Minibinder design against a Lactobacillaceae UspA-related protein

The target was the universal stress protein UspA related nucleotide-binding protein from Lactobacillaceae.

Target sequence, possibly a single domain: MVTEDDLTIESMHYNRLLLAVDDDDDDSSRKALNYACTVAKIYDIPLGIVSVLETGDLNIFQSLTPDDVDAARETLAKDLNTYVEKATAFGVQNAQPIVAEGRPAAAILDEVIPAFKPDLVIMGSHVRRGRLRLGHVASEVARDASVSVIIVR

Starting 70-residue minibinder: SNYIKVGPSTPEGLKRMVEDFEELFEKYREELVEELREEGLSEEEVKEVVDEKRELFYKLLREYIERFLQ

The predicted pose of the binder on its target:
Amino acid sequence: MVTEDDLTIESMHYNRLLLAVDDDDDDSSRKALNYACTVAKIYDIPLGIVSVLETGDLNIFQSLTPDDVDAARETLAKDLNTYVEKATAFGVQNAQPIVAEGRPAAAILDEVIPAFKPDLVIMGSHVRRGRLRLGHVASEVARDASVSVIIVR
Amino acid sequence: SNYIKVGPSTPEGLKRMVEDFEELFEKYREELVEELREEGLSEEEVKEVVDEKRELFYKLLREYIERFLQ
Repeated sequence: MVTEDDLTIESMHYNRLLLAVDDDDDDSSRKALNYACTVAKIYDIPLGIVSVLETGDLNIFQSLTPDDVDAARETLAKDLNTYVEKATAFGVQNAQPIVAEGRPAAAILDEVIPAFKPDLVIMGSHVRRGRLRLGHVASEVARDASVSVIIVR
Repeated sequence: SNYIKVGPSTPEGLKRMVEDFEELFEKYREELVEELREEGLSEEEVKEVVDEKRELFYKLLREYIERFLQ
């Protein structure tokens, strides 16, 4: 038990948010978006919104073909710009779309976090199929990230 | 489109991406072999087709990875 002199509660907030989104439109994903935008608006801090173009979503040869990959990336970017437009309309002053490539958790952990430098990552939990499911991407990020992670249920 | 593009930039990230594509190629190879055998190709003919696809795969993979090194 700490003494009164050893424990002081001070105001704290994160300074740079990363929201990871995917194609799933479930309650946890919508709550994660709402929470990230609310916090970014209240504290007037940058919000990165990332989606990952997954390795192997197309045929293996299509996944390596520049024209096909560029087209898939542009489709993802359009969806992200919709999120950014919604965040901006809500009051987020600095919302940025980010497109990454690879396996989702690895891309977030090894490439996006070092490049964007968030101090908080926010993700949905994807608990659609029952109470014991935490999505694989969410669980990997929460386990291995060196920054704070909020999994929104 | 207006967005920040982020891809593998470390040796470890690139190695992981290569390994992921190699796993996908192996799955493709298994399905291809099965298809070719069902079509009646000999084992030598199957190997020749598979070797051509493997050569193409690594050519494309090298070109893909090089885009991240620029």

All structures and binding outcomes described here were computed, not measured.

The first candidate combined F21T and L60Y and was disfavored by the calculation relative to the starting design. Binder F21 had rested against target T55, I60, S63 and L64, and binder L60 against target L64. The candidate could not be placed reliably on the target. Added hydroxyl groups may have suited this largely nonpolar patch poorly, but neither swap was tested alone. The starting design remained the parent, the design on which further swaps were made.

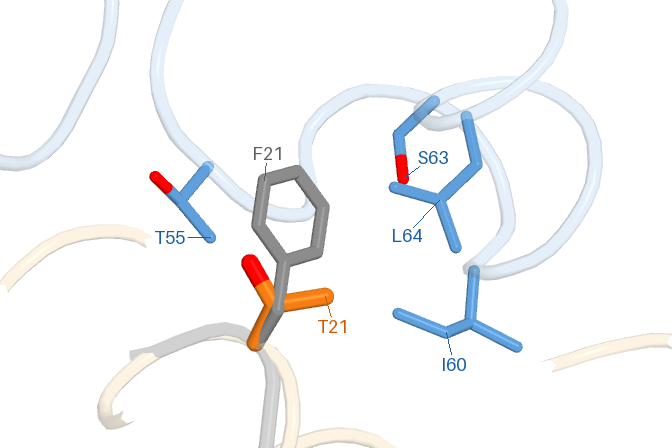
F21T beside target T55, I60, S63 and L64, with the old side chain in gray, the new one in orange and target residues in blue. Here and below, any dashes link polar atoms that lie close in one sampled model; a bond that most other predictions lack is treated as absent in the text.

With S1M and V6A, the design was expected to be a far weaker binder. In the parent, S1 hydrogen-bonded to target E74 and touched A77, while binder V6 paired its backbone with target V99 and nestled among I98, E111, V112 and A115. No dependable binding arrangement emerged. Alanine may have underfilled that site, and methionine lacks serine's hydroxyl, so either swap could have contributed. Both were dropped.

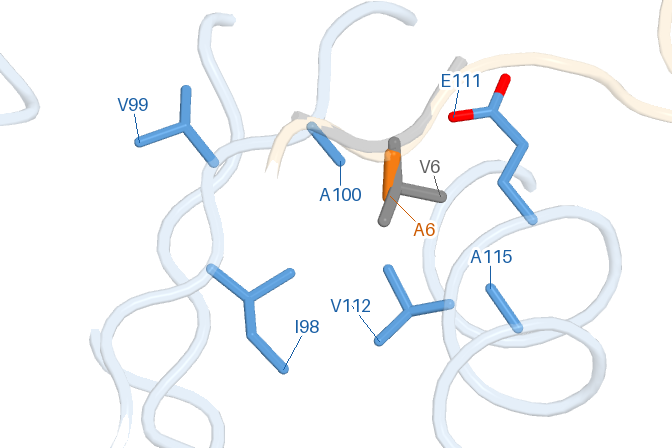
V6A among target I98, V99, A100, E111, V112 and A115.

V6Y alone was strongly disfavored by the calculation and was discarded. The binder's position was again uncertain, leaving no new contacts to interpret. A likely reason is that the space between target I98 and V112, which accommodated a compact valine, had no room for a tyrosine ring.

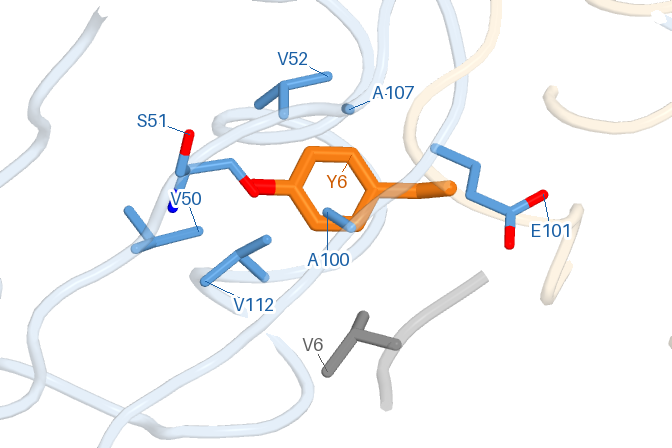
V6Y laid onto the parent's pose, near target V50, V52, A100, A107 and V112.

When K5R and F21L were made together, the modelled interface improved. Like the lysine before it, binder R5 lay against the positively charged target R73, but it also formed a salt bridge with target E101. Binder L21 kept only target I60 from the phenylalanine's partners. Elsewhere, binder V6, M17 and L24 gained packing, while Y3, K53 and F57 lost some. The salt bridge may have helped, though this comparison could not separate the swaps. The candidate became the parent.

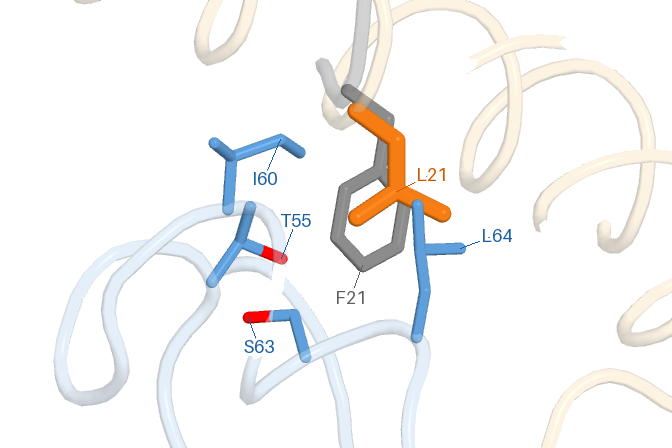
F21L with target T55, I60, S63 and L64.

The candidate carrying G13N and L24D was favored by the calculation. Binder G13 had only grazed target E111, whereas N13 hydrogen-bonded to it and to the backbone of target D110. Binder position 24 traded packing against target G56 and I60 for a hydrogen bond to T55 and a salt bridge with R103. Each new side chain found complementary polar partners, so either could account for the gain. Both were carried forward.

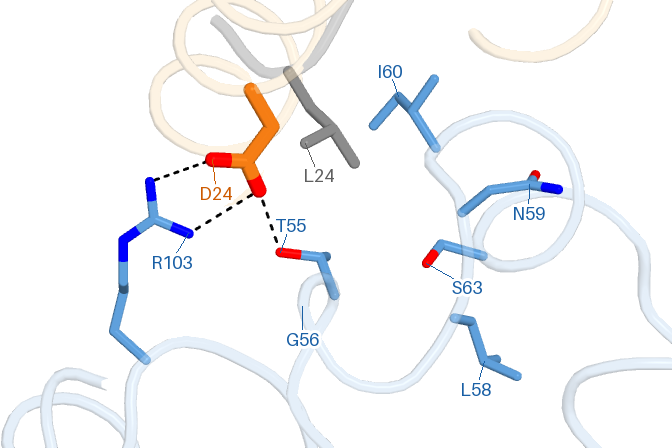
L24D with target residues including T55, G56, I60 and R103.

M17R was expected to give a stronger binder and joined the parent. The contacts did not explain why. Binder M17 had packed against target E101, whereas R17 sat near the like charge of target R103, and binder R5 lost its salt bridge with E101. One possibility is that extra positive charge suited a target that is acidic overall.

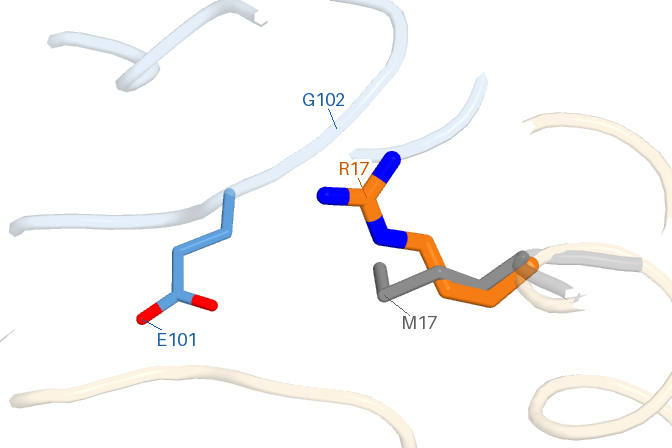
M17R next to target E101 and G102.

On reversing that charge with R17E, the modelled interface deteriorated sharply. The swap removed the like-charge pairing with target R103, and binder D20 gained a salt bridge to that residue, but E17 found no lasting partner. Repulsion from acidic target residues such as E101 might explain the result, although the contacts did not show it. The parent kept R17.

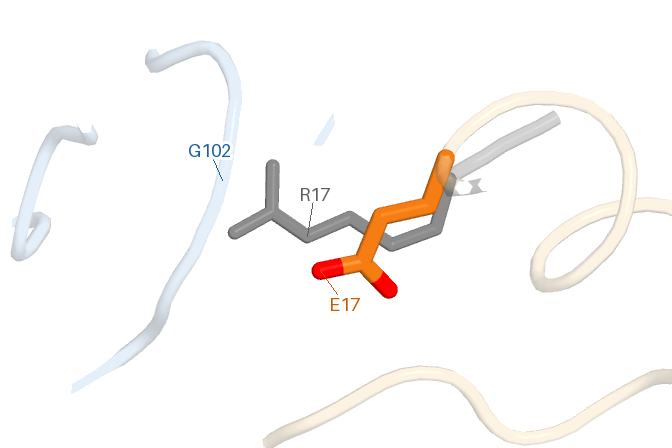
R17E next to target G102.

The calculation disfavored the next swap, L61A. Binder L61, on the second helix, had packed against target L64, which the shorter alanine scarcely reached. The loss of nonpolar cover over that target leucine was the probable cost, and binder L61 was retained.

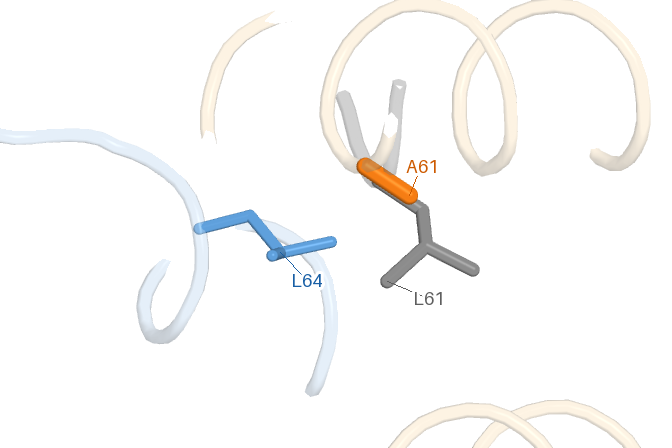
L61A facing target L64.

Pairing I4F with G7H produced a candidate expected to be a much weaker binder. Binder F4 preserved the backbone hydrogen bonds to target P97 and V99 but lost isoleucine's packing against Q96 and I98. Binder H7, like the glycine, only brushed target E111. Binder R5 regained its bridge to target E101, while binder V6 lost contact with target A100. Extra bulk at either position may have disturbed the seating of the strand, and neither swap was kept.

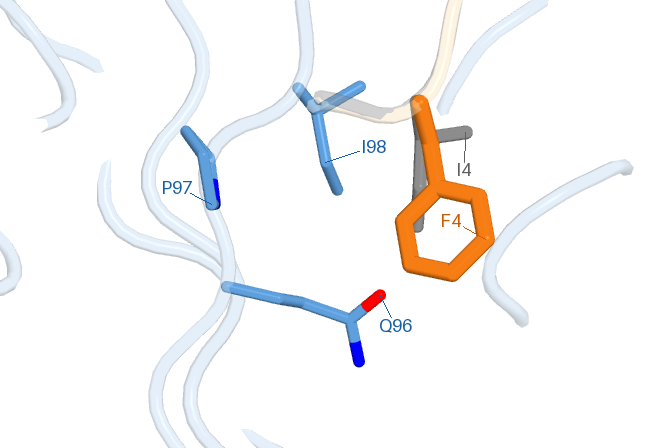
I4F alongside target Q96, P97 and I98.

With R5Y and K53Q, the modelled interface deteriorated. Yet binder Y5 hydrogen-bonded to target R73 and E101 and packed against them and V99, and binder Q53 still met target F61. Binder Y3 lost target R73, binder V6 exchanged target A100 for A115, and binder R17 gained a salt bridge with target E101. These mixed changes offered no clear explanation, and the parent stood.

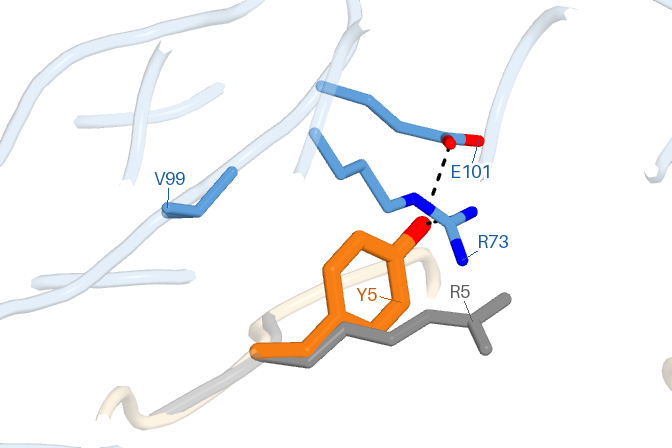
R5Y with target R73, V99 and E101.

I4V left the modelled interface about as good as the parent's. Binder V4 maintained the backbone pairing with target P97 and V99 and the packing against I98, giving up only Q96. This suggested that a smaller beta-branched residue, well suited to a strand, was sufficient. The swap was not adopted.

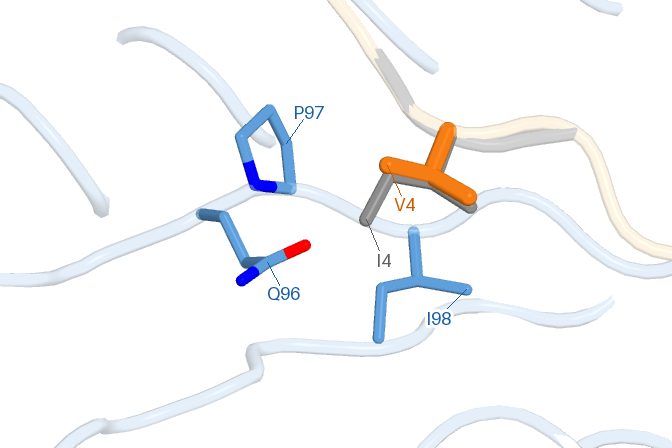
I4V alongside target Q96, P97 and I98.

The combination of R5E and L61M was neither favored nor disfavored by the calculation. Binder E5 turned the like-charge approach to target R73 into a salt bridge. However, binder M61 hardly reached target L64, binder L21 lost that same partner, and binder N13 lost its hydrogen bond to target D110. Gains and losses may have cancelled, and the parent was unchanged.

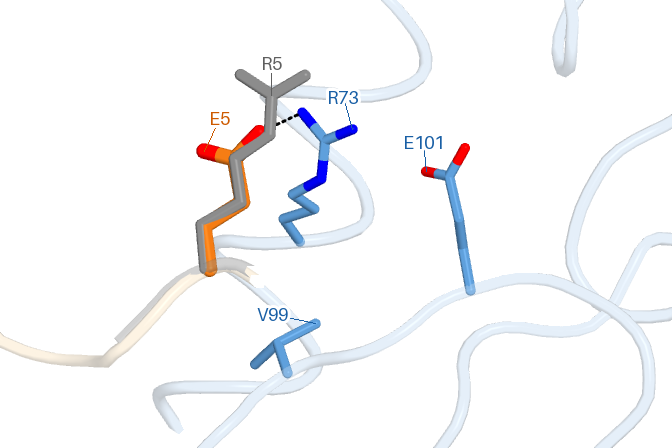
R5E with target R73, V99 and E101.

R67A was expected to make a weaker binder. Near the end of the second helix, binder R67 had hydrogen-bonded to the backbone of target L64 and leaned on target P66. Alanine made no persistent contact, presumably because it lacked both the reach and the side-chain donors. The arginine stayed.

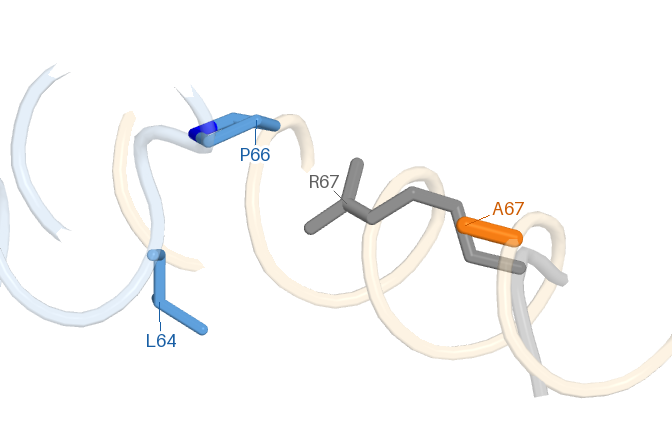
R67A near target L64 and P66.

S9L made little difference to predicted binding. Binder S9 had hydrogen-bonded to target E111, and leucine packed against that residue instead. Binder N13 lost its hydrogen bonds to target D110 and E111, while binder R5 recovered its salt bridge with target E101. The new contacts may have offset the lost ones. The parent retained S9.

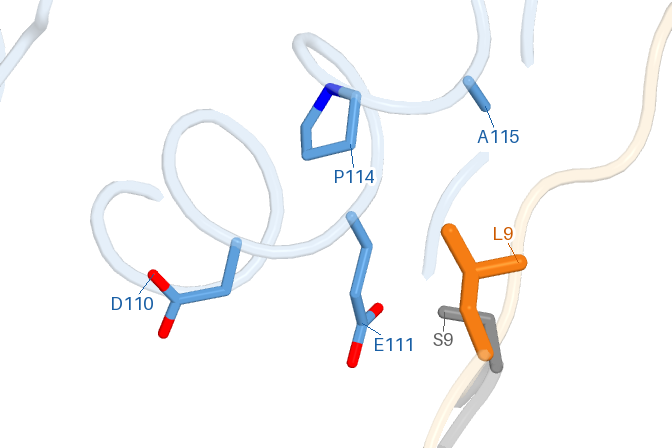
S9L near target D110, E111, P114 and A115.

A candidate with Y3W and I4L was disfavored by the calculation and set aside. Binder W3 touched the same target residues as the tyrosine: R73, A77, P97 and V99. Binder L4 kept the backbone pairing and target I98 but not Q96, and binder S1 lost its backbone hydrogen bond to target E74 and its packing against A77. Since I4V had also lost Q96 at little cost, a shifted N-terminus or the absence of beta-branching seemed likelier causes.

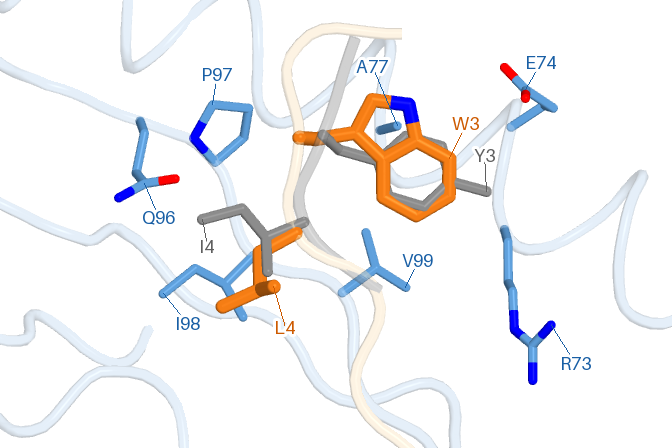
Y3W and I4L with target R73, E74, A77 and Q96 through V99.

L21F, which restored the starting residue, improved the modelled interface and was kept. Binder L21 had contacted target I60 and L64, and the phenylalanine reached S63 as well, probably covering the patch more fully with its broad ring. In hindsight, this suggested that the earlier gain from K5R and F21L came from the arginine, although the surrounding sequence had changed since then.

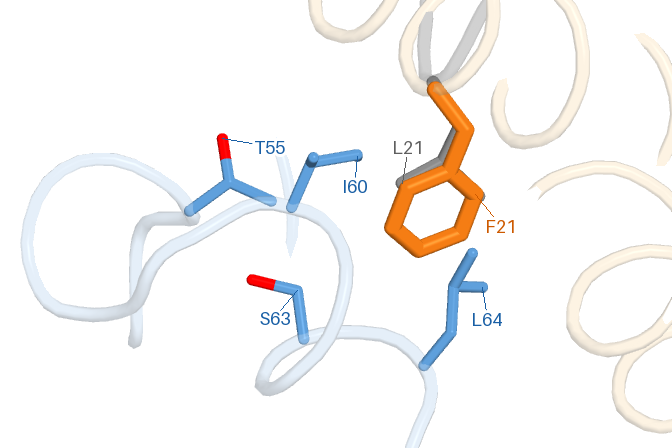
L21F with target T55, I60, S63 and L64.

That candidate was the best overall. It differed from the start by K5R, G13N, M17R and L24D, had a confidently modelled interface, and was expected to be a far stronger binder.

Final sequence: SNYIRVGPSTPENLKRRVEDFEEDFEKYREELVEELREEGLSEEEVKEVVDEKRELFYKLLREYIERFLQ

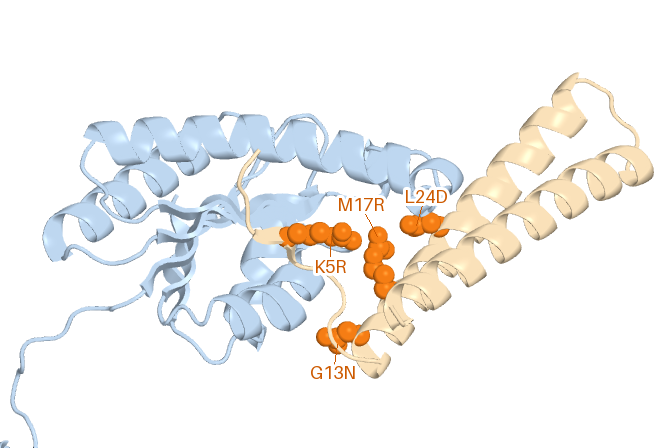
The whole final complex, with the target in pale blue, the binder in pale orange and side chains that differ from the start as orange spheres.

For this target, the predictions favored a short binder strand paired with the backbone of target P97 and V99, with binder Y3 packed alongside. Binder position 4 did best with beta-branched isoleucine or valine, and position 6 with valine. On the helices, they favored substantial nonpolar side chains over target I60, F61 and L64, particularly binder F21 and L61, with binder Y28, L56, F57, L60 and Y64 completing that surface. Among polar positions, they favored arginine at binder 17 and 67, and the pair of binder N13 and D24, facing target E111 and R103 respectively. Binder position 9 tolerated serine or leucine, while the preference at position 5 was never isolated.

The calculations argued against tyrosine at binder position 6, glutamate at 17, and trimming 61 or 67 to alanine. Hydroxyl-bearing residues at 21 and 60, alanine at 6, and larger rings at 3, 4 and 7 also appeared in disfavored candidates, though only as parts of paired swaps.